# Fitting an antibody to the saposin B-type domain of phytepsin

The surface this antibody Fv covered on its target, the saposin B-type domain of barley phytepsin, was mostly helical and mixed hydrophobic side chains with polar and charged ones. All structures and outcomes here were computed rather than measured, so real binding may differ.

Target: VVSQECKTIVSQYGQQILDLLLAETQPKKICSQVGLCTFDGTRGVSAGIRSVVDDEPVKSNGLRADPMCSACEMAVVWMQNQLAQNKTQDLILDYVNQLCNRLPSP

Starting antibody: VH: EVQLVQSGAEVKKPGESLKISCKGSGYDFTDGFIGWVRQMPGKGLEWMGLIIPLWDYTEYSPSFQGQVTISADKSITTAYLQWSSLKASDTAMYYCARGGLVSGEGGDSWGQGTLVTVSS VL: DIVMTQTPLSSPVTLGQPASISCRSSQSLLNDDGKNYLSWLQQRPGQPPRLLIYEASNRASGVPDRFSGSGAGTDFTLKISRVEAEDVGVYYCMQDVYFTATFGGGTKVEIK

Here is the predicted structure of the unmutated complex.
Amino acid sequence: VVSQECKTIVSQYGQQILDLLLAETQPKKICSQVGLCTFDGTRGVSAGIRSVVDDEPVKSNGLRADPMCSACEMAVVWMQNQLAQNKTQDLILDYVNQLCNRLPSP
Amino acid sequence: EVQLVQSGAEVKKPGESLKISCKGSGYDFTDGFIGWVRQMPGKGLEWMGLIIPLWDYTEYSPSFQGQVTISADKSITTAYLQWSSLKASDTAMYYCARGGLVSGEGGDSWGQGTLVTVSS
Amino acid sequence: DIVMTQTPLSSPVTLGQPASISCRSSQSLLNDDGKNYLSWLQQRPGQPPRLLIYEASNRASGVPDRFSGSGAGTDFTLKISRVEAEDVGVYYCMQDVYFTATFGGGTKVEIK
Repeated sequence: VVSQECKTIVSQYGQQILDLLLAETQPKKICSQVGLCTFDGTRGVSAGIRSVVDDEPVKSNGLRADPMCSACEMAVVWMQNQLAQNKTQDLILDYVNQLCNRLPSP
Repeated sequence: EVQLVQSGAEVKKPGESLKISCKGSGYDFTDGFIGWVRQMPGKGLEWMGLIIPLWDYTEYSPSFQGQVTISADKSITTAYLQWSSLKASDTAMYYCARGGLVSGEGGDSWGQGTLVTVSS
Repeated sequence: DIVMTQTPLSSPVTLGQPASISCRSSQSLLNDDGKNYLSWLQQRPGQPPRLLIYEASNRASGVPDRFSGSGAGTDFTLKISRVEAEDVGVYYCMQDVYFTATFGGGTKVEIK
């Protein structure tokens, strides 16, 4: 269900996310900074009430109402974990892409 | 050395709650998954579900969805399997197993098992 | 769910002779990453399961070379070239293509 979103994130945003992690951008801010999550600016106006109720993290499946935002947040966590293991950027992108293949497809 | 150490055997009555544990050591607990496997007396292995502790992601086999709760506490590298109301049919051996997220080495380490006996 | 069908149910074997166990899946276990997510497990009497083979054909650490796995897609085989007394137990195939695993029904290997 999230496999396509995962692959899209890695192919289109993967290098940008890695660059932000290497620049020591706070991981929780990366997905809003690349424009895939709206929890800072847009959420503050109309989505603020919605994000308090709807966008809080969920333990099951790990998905939220916006699958691109959820996929981005998962990719950031995976890439950060791989960076902590001193892997090269190409290996990290390959690892996260392989992980996307483990997620179900529509 | 990777080790998964499970909590001890349990004897319970129908309707009681139970939470059994699986403590991992010798590896990065956030790197991989912990799965739970049931083996009823004299029967084969049944996958119940898993947790990926890195982002607190759980997935259940359809047969066990809503029947049990899988959780983890990263600070003590421990996964849990929990029933709110045990049935006699829950009598079985329960194993935890770990594996990698992108590796095909699912089940590369197993706990020693926790025998749960549920009888009136 | 991916159904795993394992044959035979029981394999009595003379010491030193080969054994062969078949596992078939209802869907391909070949992922887009090029790996077949098929493992073989051994469960000796009274013990937890132990990984023997992963990704269809790779031996796990510490597993003797008399164990070999082969196959791809939906059809897989575990072979024991020369069965020893310590090989007695139940053998399971397992798939975890998308994390949620399923097991074959098991094959009991015993010395006759």

Residues are numbered sequentially along each chain. Those marked heavy or light belong to the antibody, and the rest to the target. Each candidate was built on the running best, initially the starting antibody.

## The loops around R102 and the edges of the site

The first candidate combined light N31Q, D96Y, V97Q and F99D. Light N31 had hydrogen-bonded to the backbone of N101. The others had held R102: light D96 by a salt bridge, light D96 and V97 by their backbones, and light F99 by packing. With these swaps in place, predicted binding was far weaker than for the running best. No reliable pose emerged. Stripping both an acid and an aromatic ring from the arginine was a plausible cause, though no swap was isolated.

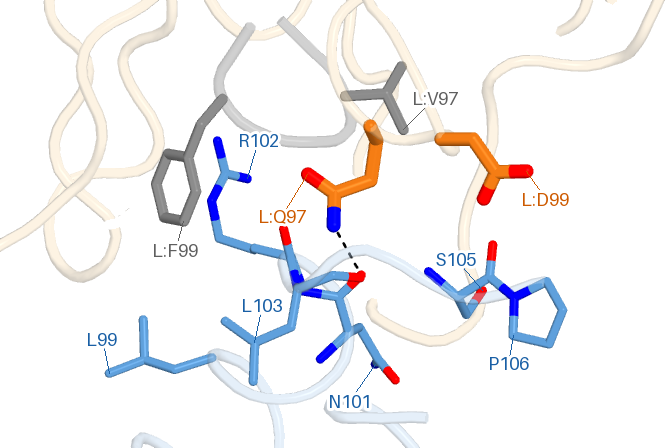
Light V97Q and F99D near N101, R102 and L103, with old side chains gray, new ones orange and target residues blue. Here and below, any dashes link polar atoms that lie close in one sampled model; only those that persist from model to model count as bonds in the text.

Heavy V102G came with light D32S. The valine had rested against Y95, Q98 and L99, and the aspartate had formed a salt bridge with K7. The pair neither helped nor hurt modelled binding appreciably, and was not kept. Glycine only grazed the target, while serine hydrogen-bonded to N101. Contacts also rearranged around heavy L54 and W55, perhaps offsetting the lost packing.

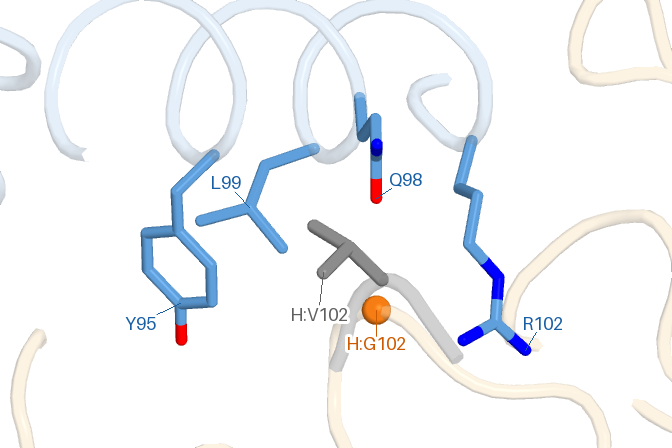
Heavy V102G beside Y95, Q98, L99 and R102.

Heavy D31T changed a CDR-H1 residue that had only brushed Q85. It was expected to leave affinity about intact, and was set aside. Threonine made similarly faint contact with N81, suggesting that neither side chain contributed much at this edge.

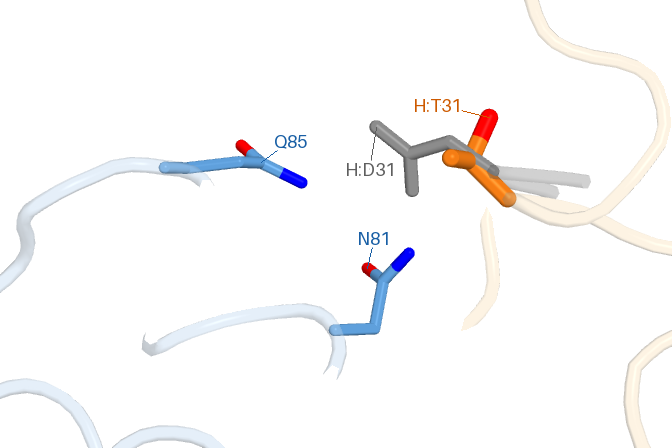
Heavy D31T near N81 and Q85.

## CDR-L1 and its neighbouring loops

Light D32S was then tried alone, removing the acid that had paired with K7. With this swap, computed binding held steady, and the running best stayed. Serine again hydrogen-bonded to N101. Salt bridges exposed to water often contribute little, which may be why this one was dispensable.

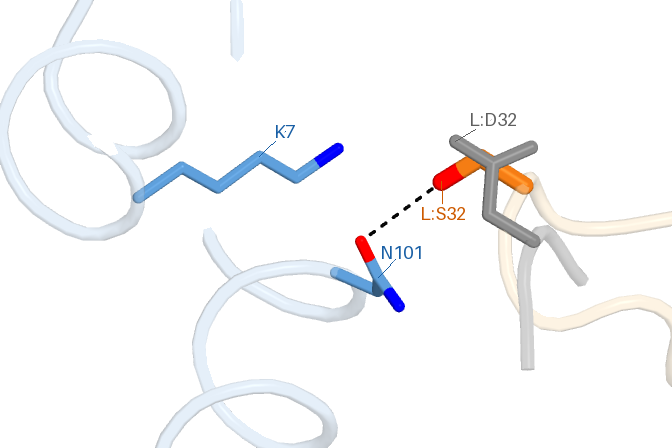
Light D32S with K7 and N101.

The next candidate joined light D32S, at the K7 salt bridge, to heavy G99R, where glycine had made no lasting target contact. Together they pushed predicted binding downward, and the complex could not be placed with confidence. Since the serine alone had been tolerated, suspicion fell on the arginine, whose bulk or charge may have disturbed the base of CDR-H3.

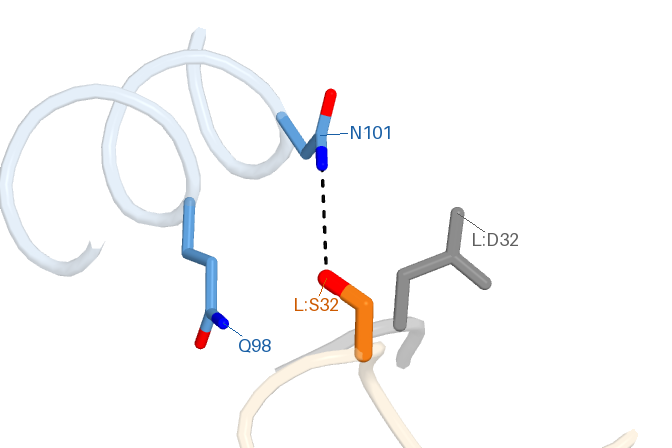
Light D32S near Q98 and N101, with the old binder laid onto the new pose.

Light D32L replaced the same partner of K7 with a hydrophobic side chain. Against the running best, the predicted outcome was a wash, so the swap was dropped. Leucine lay against N101. Acidic, small polar and hydrophobic residues all seemed acceptable here.

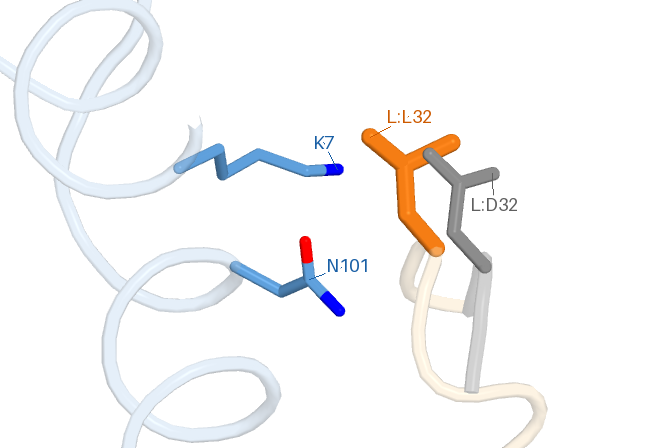
Light D32L with K7 and N101.

Heavy G99Q was combined with light D32S, V97I and F99W. The glycine had lacked a steady partner, the aspartate had paired with K7, and the valine backbone and phenylalanine ring had held R102. With these in place, modelled binding was slightly weaker. Serine bonded to N101, isoleucine kept the backbone bond, and tryptophan covered both R102 and L103. Glutamine found no lasting contact. Heavy L54 lost V77 and light N31 lost its bond to N101, which might account for the small decline.

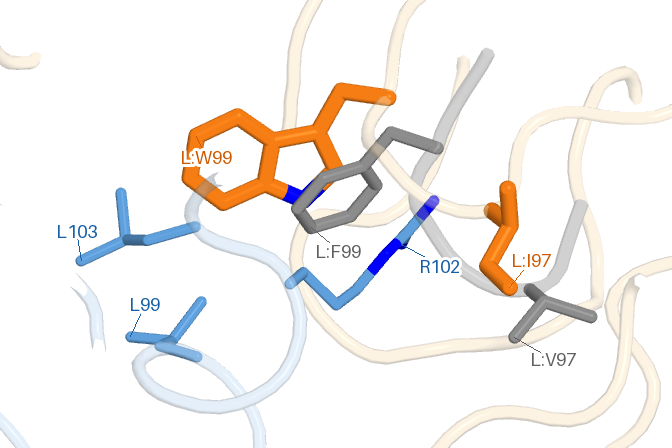
Light F99W and V97I beside L99, R102 and L103.

Heavy D56E lengthened an acid with no steady target contact, while light D32L again removed the bridge to K7. The pair neither helped nor hurt predicted binding and was left behind. Glutamate stayed unengaged and leucine merely skimmed K7 and N101, consistent with both positions being peripheral.

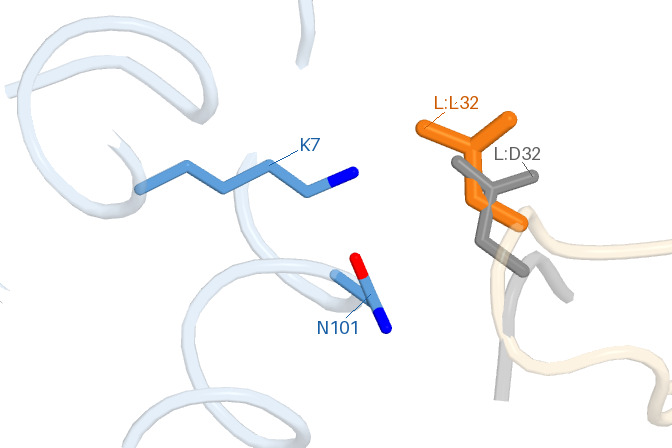
Light D32L near K7 and N101.

## Hydrophobic contacts along the helices

Heavy L54V and V102E altered a leucine that had touched V77 and N81 and a valine that had touched Y95, Q98 and L99. The combination was expected to lower affinity, and it gave no trustworthy pose. Shortening the leucine may have loosened its packing, or the glutamate's charge may have been costly beside Y95 and L99. Glycine had been tolerated at heavy 102, so losing that valine alone seemed a less likely explanation.

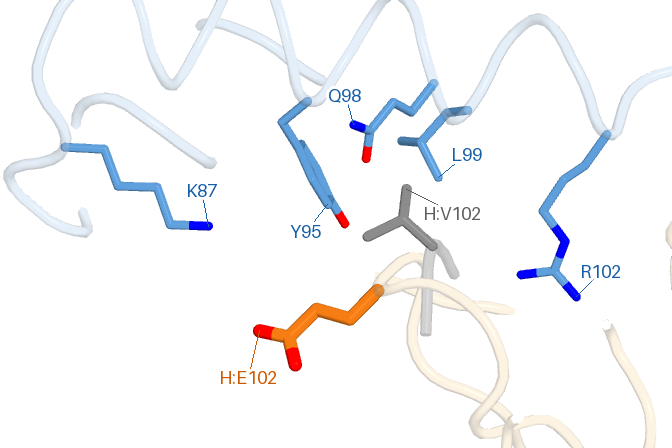
Heavy V102E among K87, Y95, Q98, L99 and R102.

Light F99Y added a hydroxyl to the ring that had lain against R102. With it, computed binding held steady, and the starting antibody remained the running best. Tyrosine met R102 as well, suggesting that the ring supplied the useful contact, as flat aromatic faces often do with arginine.

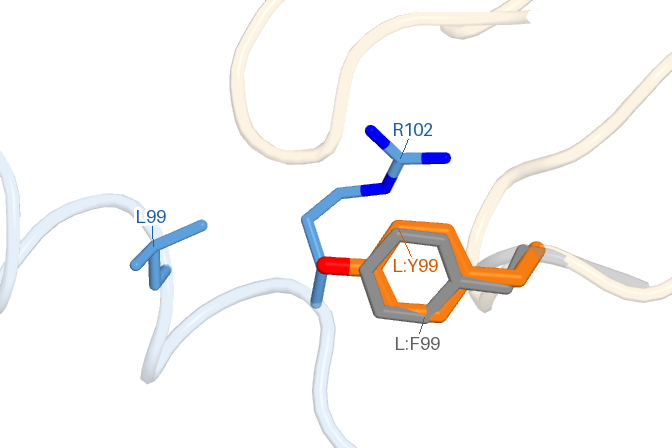
Light F99Y beside L99 and R102.

Heavy W55I put a smaller, branched side chain in place of a CDR-H2 tryptophan that had pressed on M74 and W78. This pushed predicted binding sharply upward, and the candidate became the running best. Isoleucine kept both contacts and added V77, while the backbone of heavy G100 gained a hydrogen bond to R102. The compact side chain probably settled into this hydrophobic patch more comfortably than the broad indole ring.

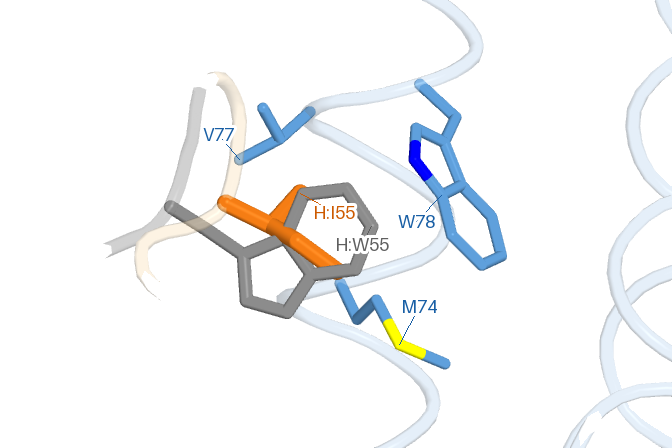
Heavy W55I against M74, V77 and W78.

## CDR-H3 and CDR-L3 at R102

On that background came heavy F33Y and S103P. The phenylalanine had made no steady contact, and the serine backbone had hydrogen-bonded to R102. The predicted outcome was a slight gain, and both swaps were carried forward. Proline packed against R102, which tyrosine just reached. The backbones of heavy V102 and light F99 gained bonds to R102, and heavy Y57 met L103, although heavy V102 lost Q98 and L99. Proline may have stiffened the loop in a useful shape, but its share could not be separated from the tyrosine's.

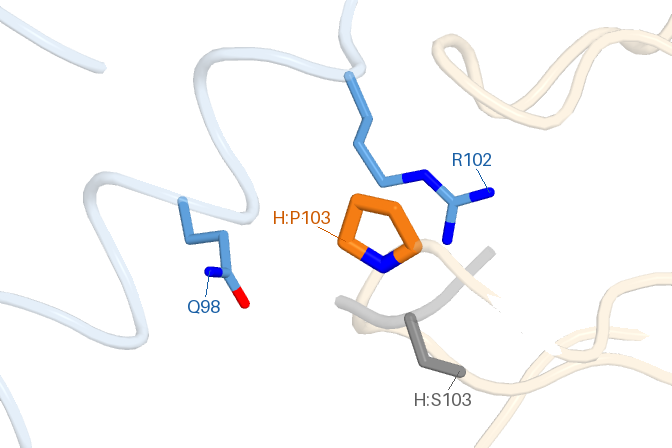
Heavy S103P beside Q98 and R102.

Heavy D28N was then joined by light D96E, V97I and T100L. Heavy D28 and light T100 had lacked steady contacts. Light D96 and V97 had bonded to R102 through their backbones, and the aspartate had also formed a salt bridge with it. With these swaps in place, modelled binding was slightly stronger, and all four entered the running best. Glutamate kept the backbone bond without the salt bridge, isoleucine only brushed N101 and R102, and the other two stayed unengaged. Light D32 gained a hydrogen bond to N101, while heavy V102 lost its bond to R102. These contacts did not readily explain the gain.

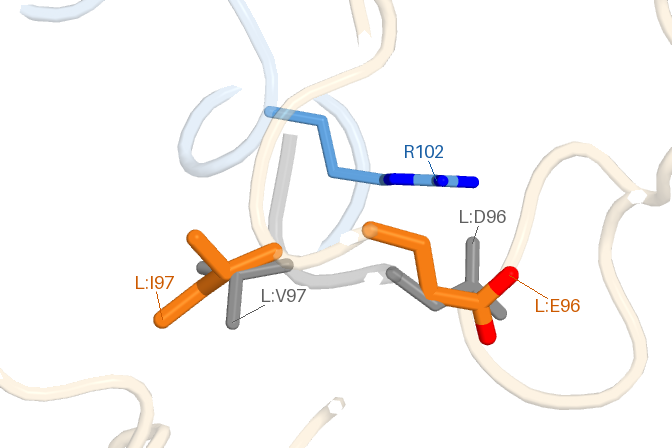
Light D96E and V97I around R102.

## CDR-H2 and the wider interface

Another candidate combined heavy I55W and P103G with light E96D and L100T. The isoleucine had covered M74, V77 and W78, the proline and the glutamate's backbone had met R102, and the leucine had no steady partner. The set hurt predicted binding badly and was discarded. The pose shifted: tryptophan missed V77, as did heavy L54, and heavy Y57 and E59 came away from L103 and P104, respectively. The glycine backbone bonded to R102 and aspartate restored the salt bridge, evidently without compensating, while threonine stayed unengaged. The earlier single swap made tryptophan the leading suspect, though a more flexible CDR-H3 could have contributed.

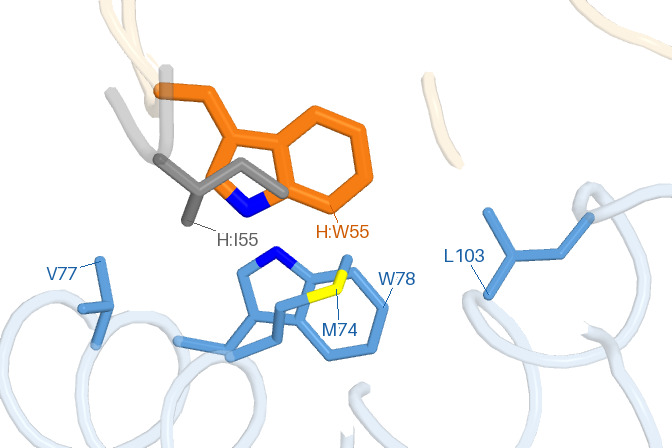
Heavy I55W with M74, V77, W78 and L103.

Heavy I55F, by itself, placed a phenyl ring where isoleucine had touched M74, V77 and W78. It was expected to lower affinity, so isoleucine stayed. Phenylalanine reached the same residues, and heavy Y57 and T58 picked up L63 and N61, respectively, so the contacts alone did not explain the loss. Taken with tryptophan, the result suggested that this patch suited a branched aliphatic shape better than a flat ring.

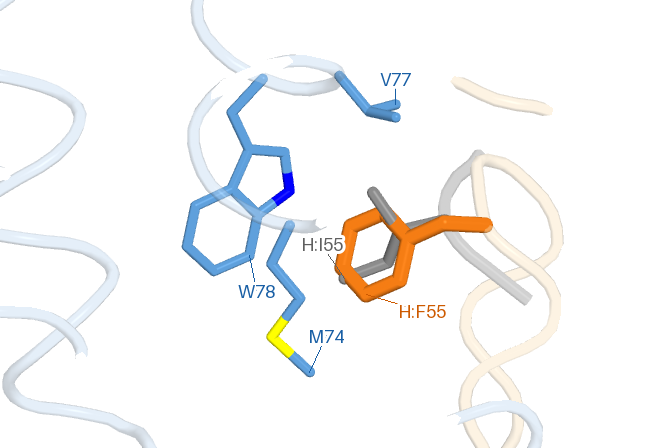
Heavy I55F against M74, V77 and W78.

## The assembled interface

The overall best design carried heavy D28N, F33Y, W55I and S103P with light D96E, V97I and T100L. Its predicted binding was far better than the starting antibody's, and its interface was modelled with moderate confidence.

Final antibody: VH: EVQLVQSGAEVKKPGESLKISCKGSGYNFTDGYIGWVRQMPGKGLEWMGLIIPLIDYTEYSPSFQGQVTISADKSITTAYLQWSSLKASDTAMYYCARGGLVPGEGGDSWGQGTLVTVSS VL: DIVMTQTPLSSPVTLGQPASISCRSSQSLLNDDGKNYLSWLQQRPGQPPRLLIYEASNRASGVPDRFSGSGAGTDFTLKISRVEAEDVGVYYCMQEIYFLATFGGGTKVEIK

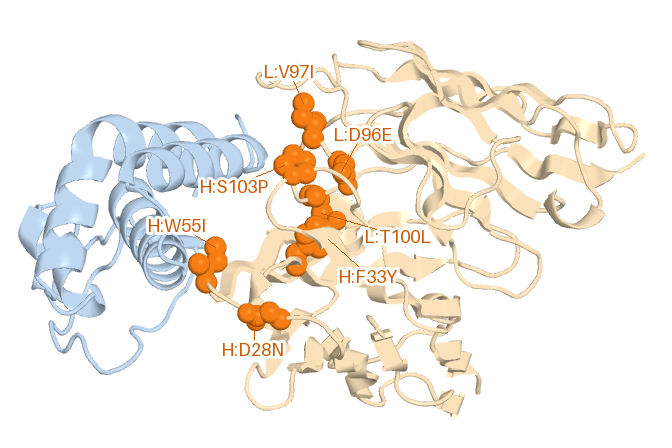
The whole final complex, with the target pale blue, the antibody pale orange and side chains that differ from the start as orange spheres.

The predictions favored a binder that held two areas of this target. On the hydrophobic patch of M74, V77 and W78, they preferred isoleucine to either aromatic residue tried at heavy 55, with heavy L54 alongside. Around R102, they favored backbone hydrogen bonds from heavy G100 and L101 and light E96 and F99, together with packing from heavy P103 and the rings of light Y98 and F99. Heavy L101 and V102 added hydrophobic contact with L99 and Y95, and heavy Y57 and E59 extended the interface to L103 and P104.

Salt bridges to K7 and R102 appeared optional, and light 32 accepted varied chemistry. The clearest thing the predictions disfavored was an aromatic ring at heavy 55. With less certainty, because the swaps came in groups, they also argued against long side chains at heavy 99, a shortened heavy 54 paired with an acid at heavy 102, and removing both the acid at light 96 and the ring at light 99.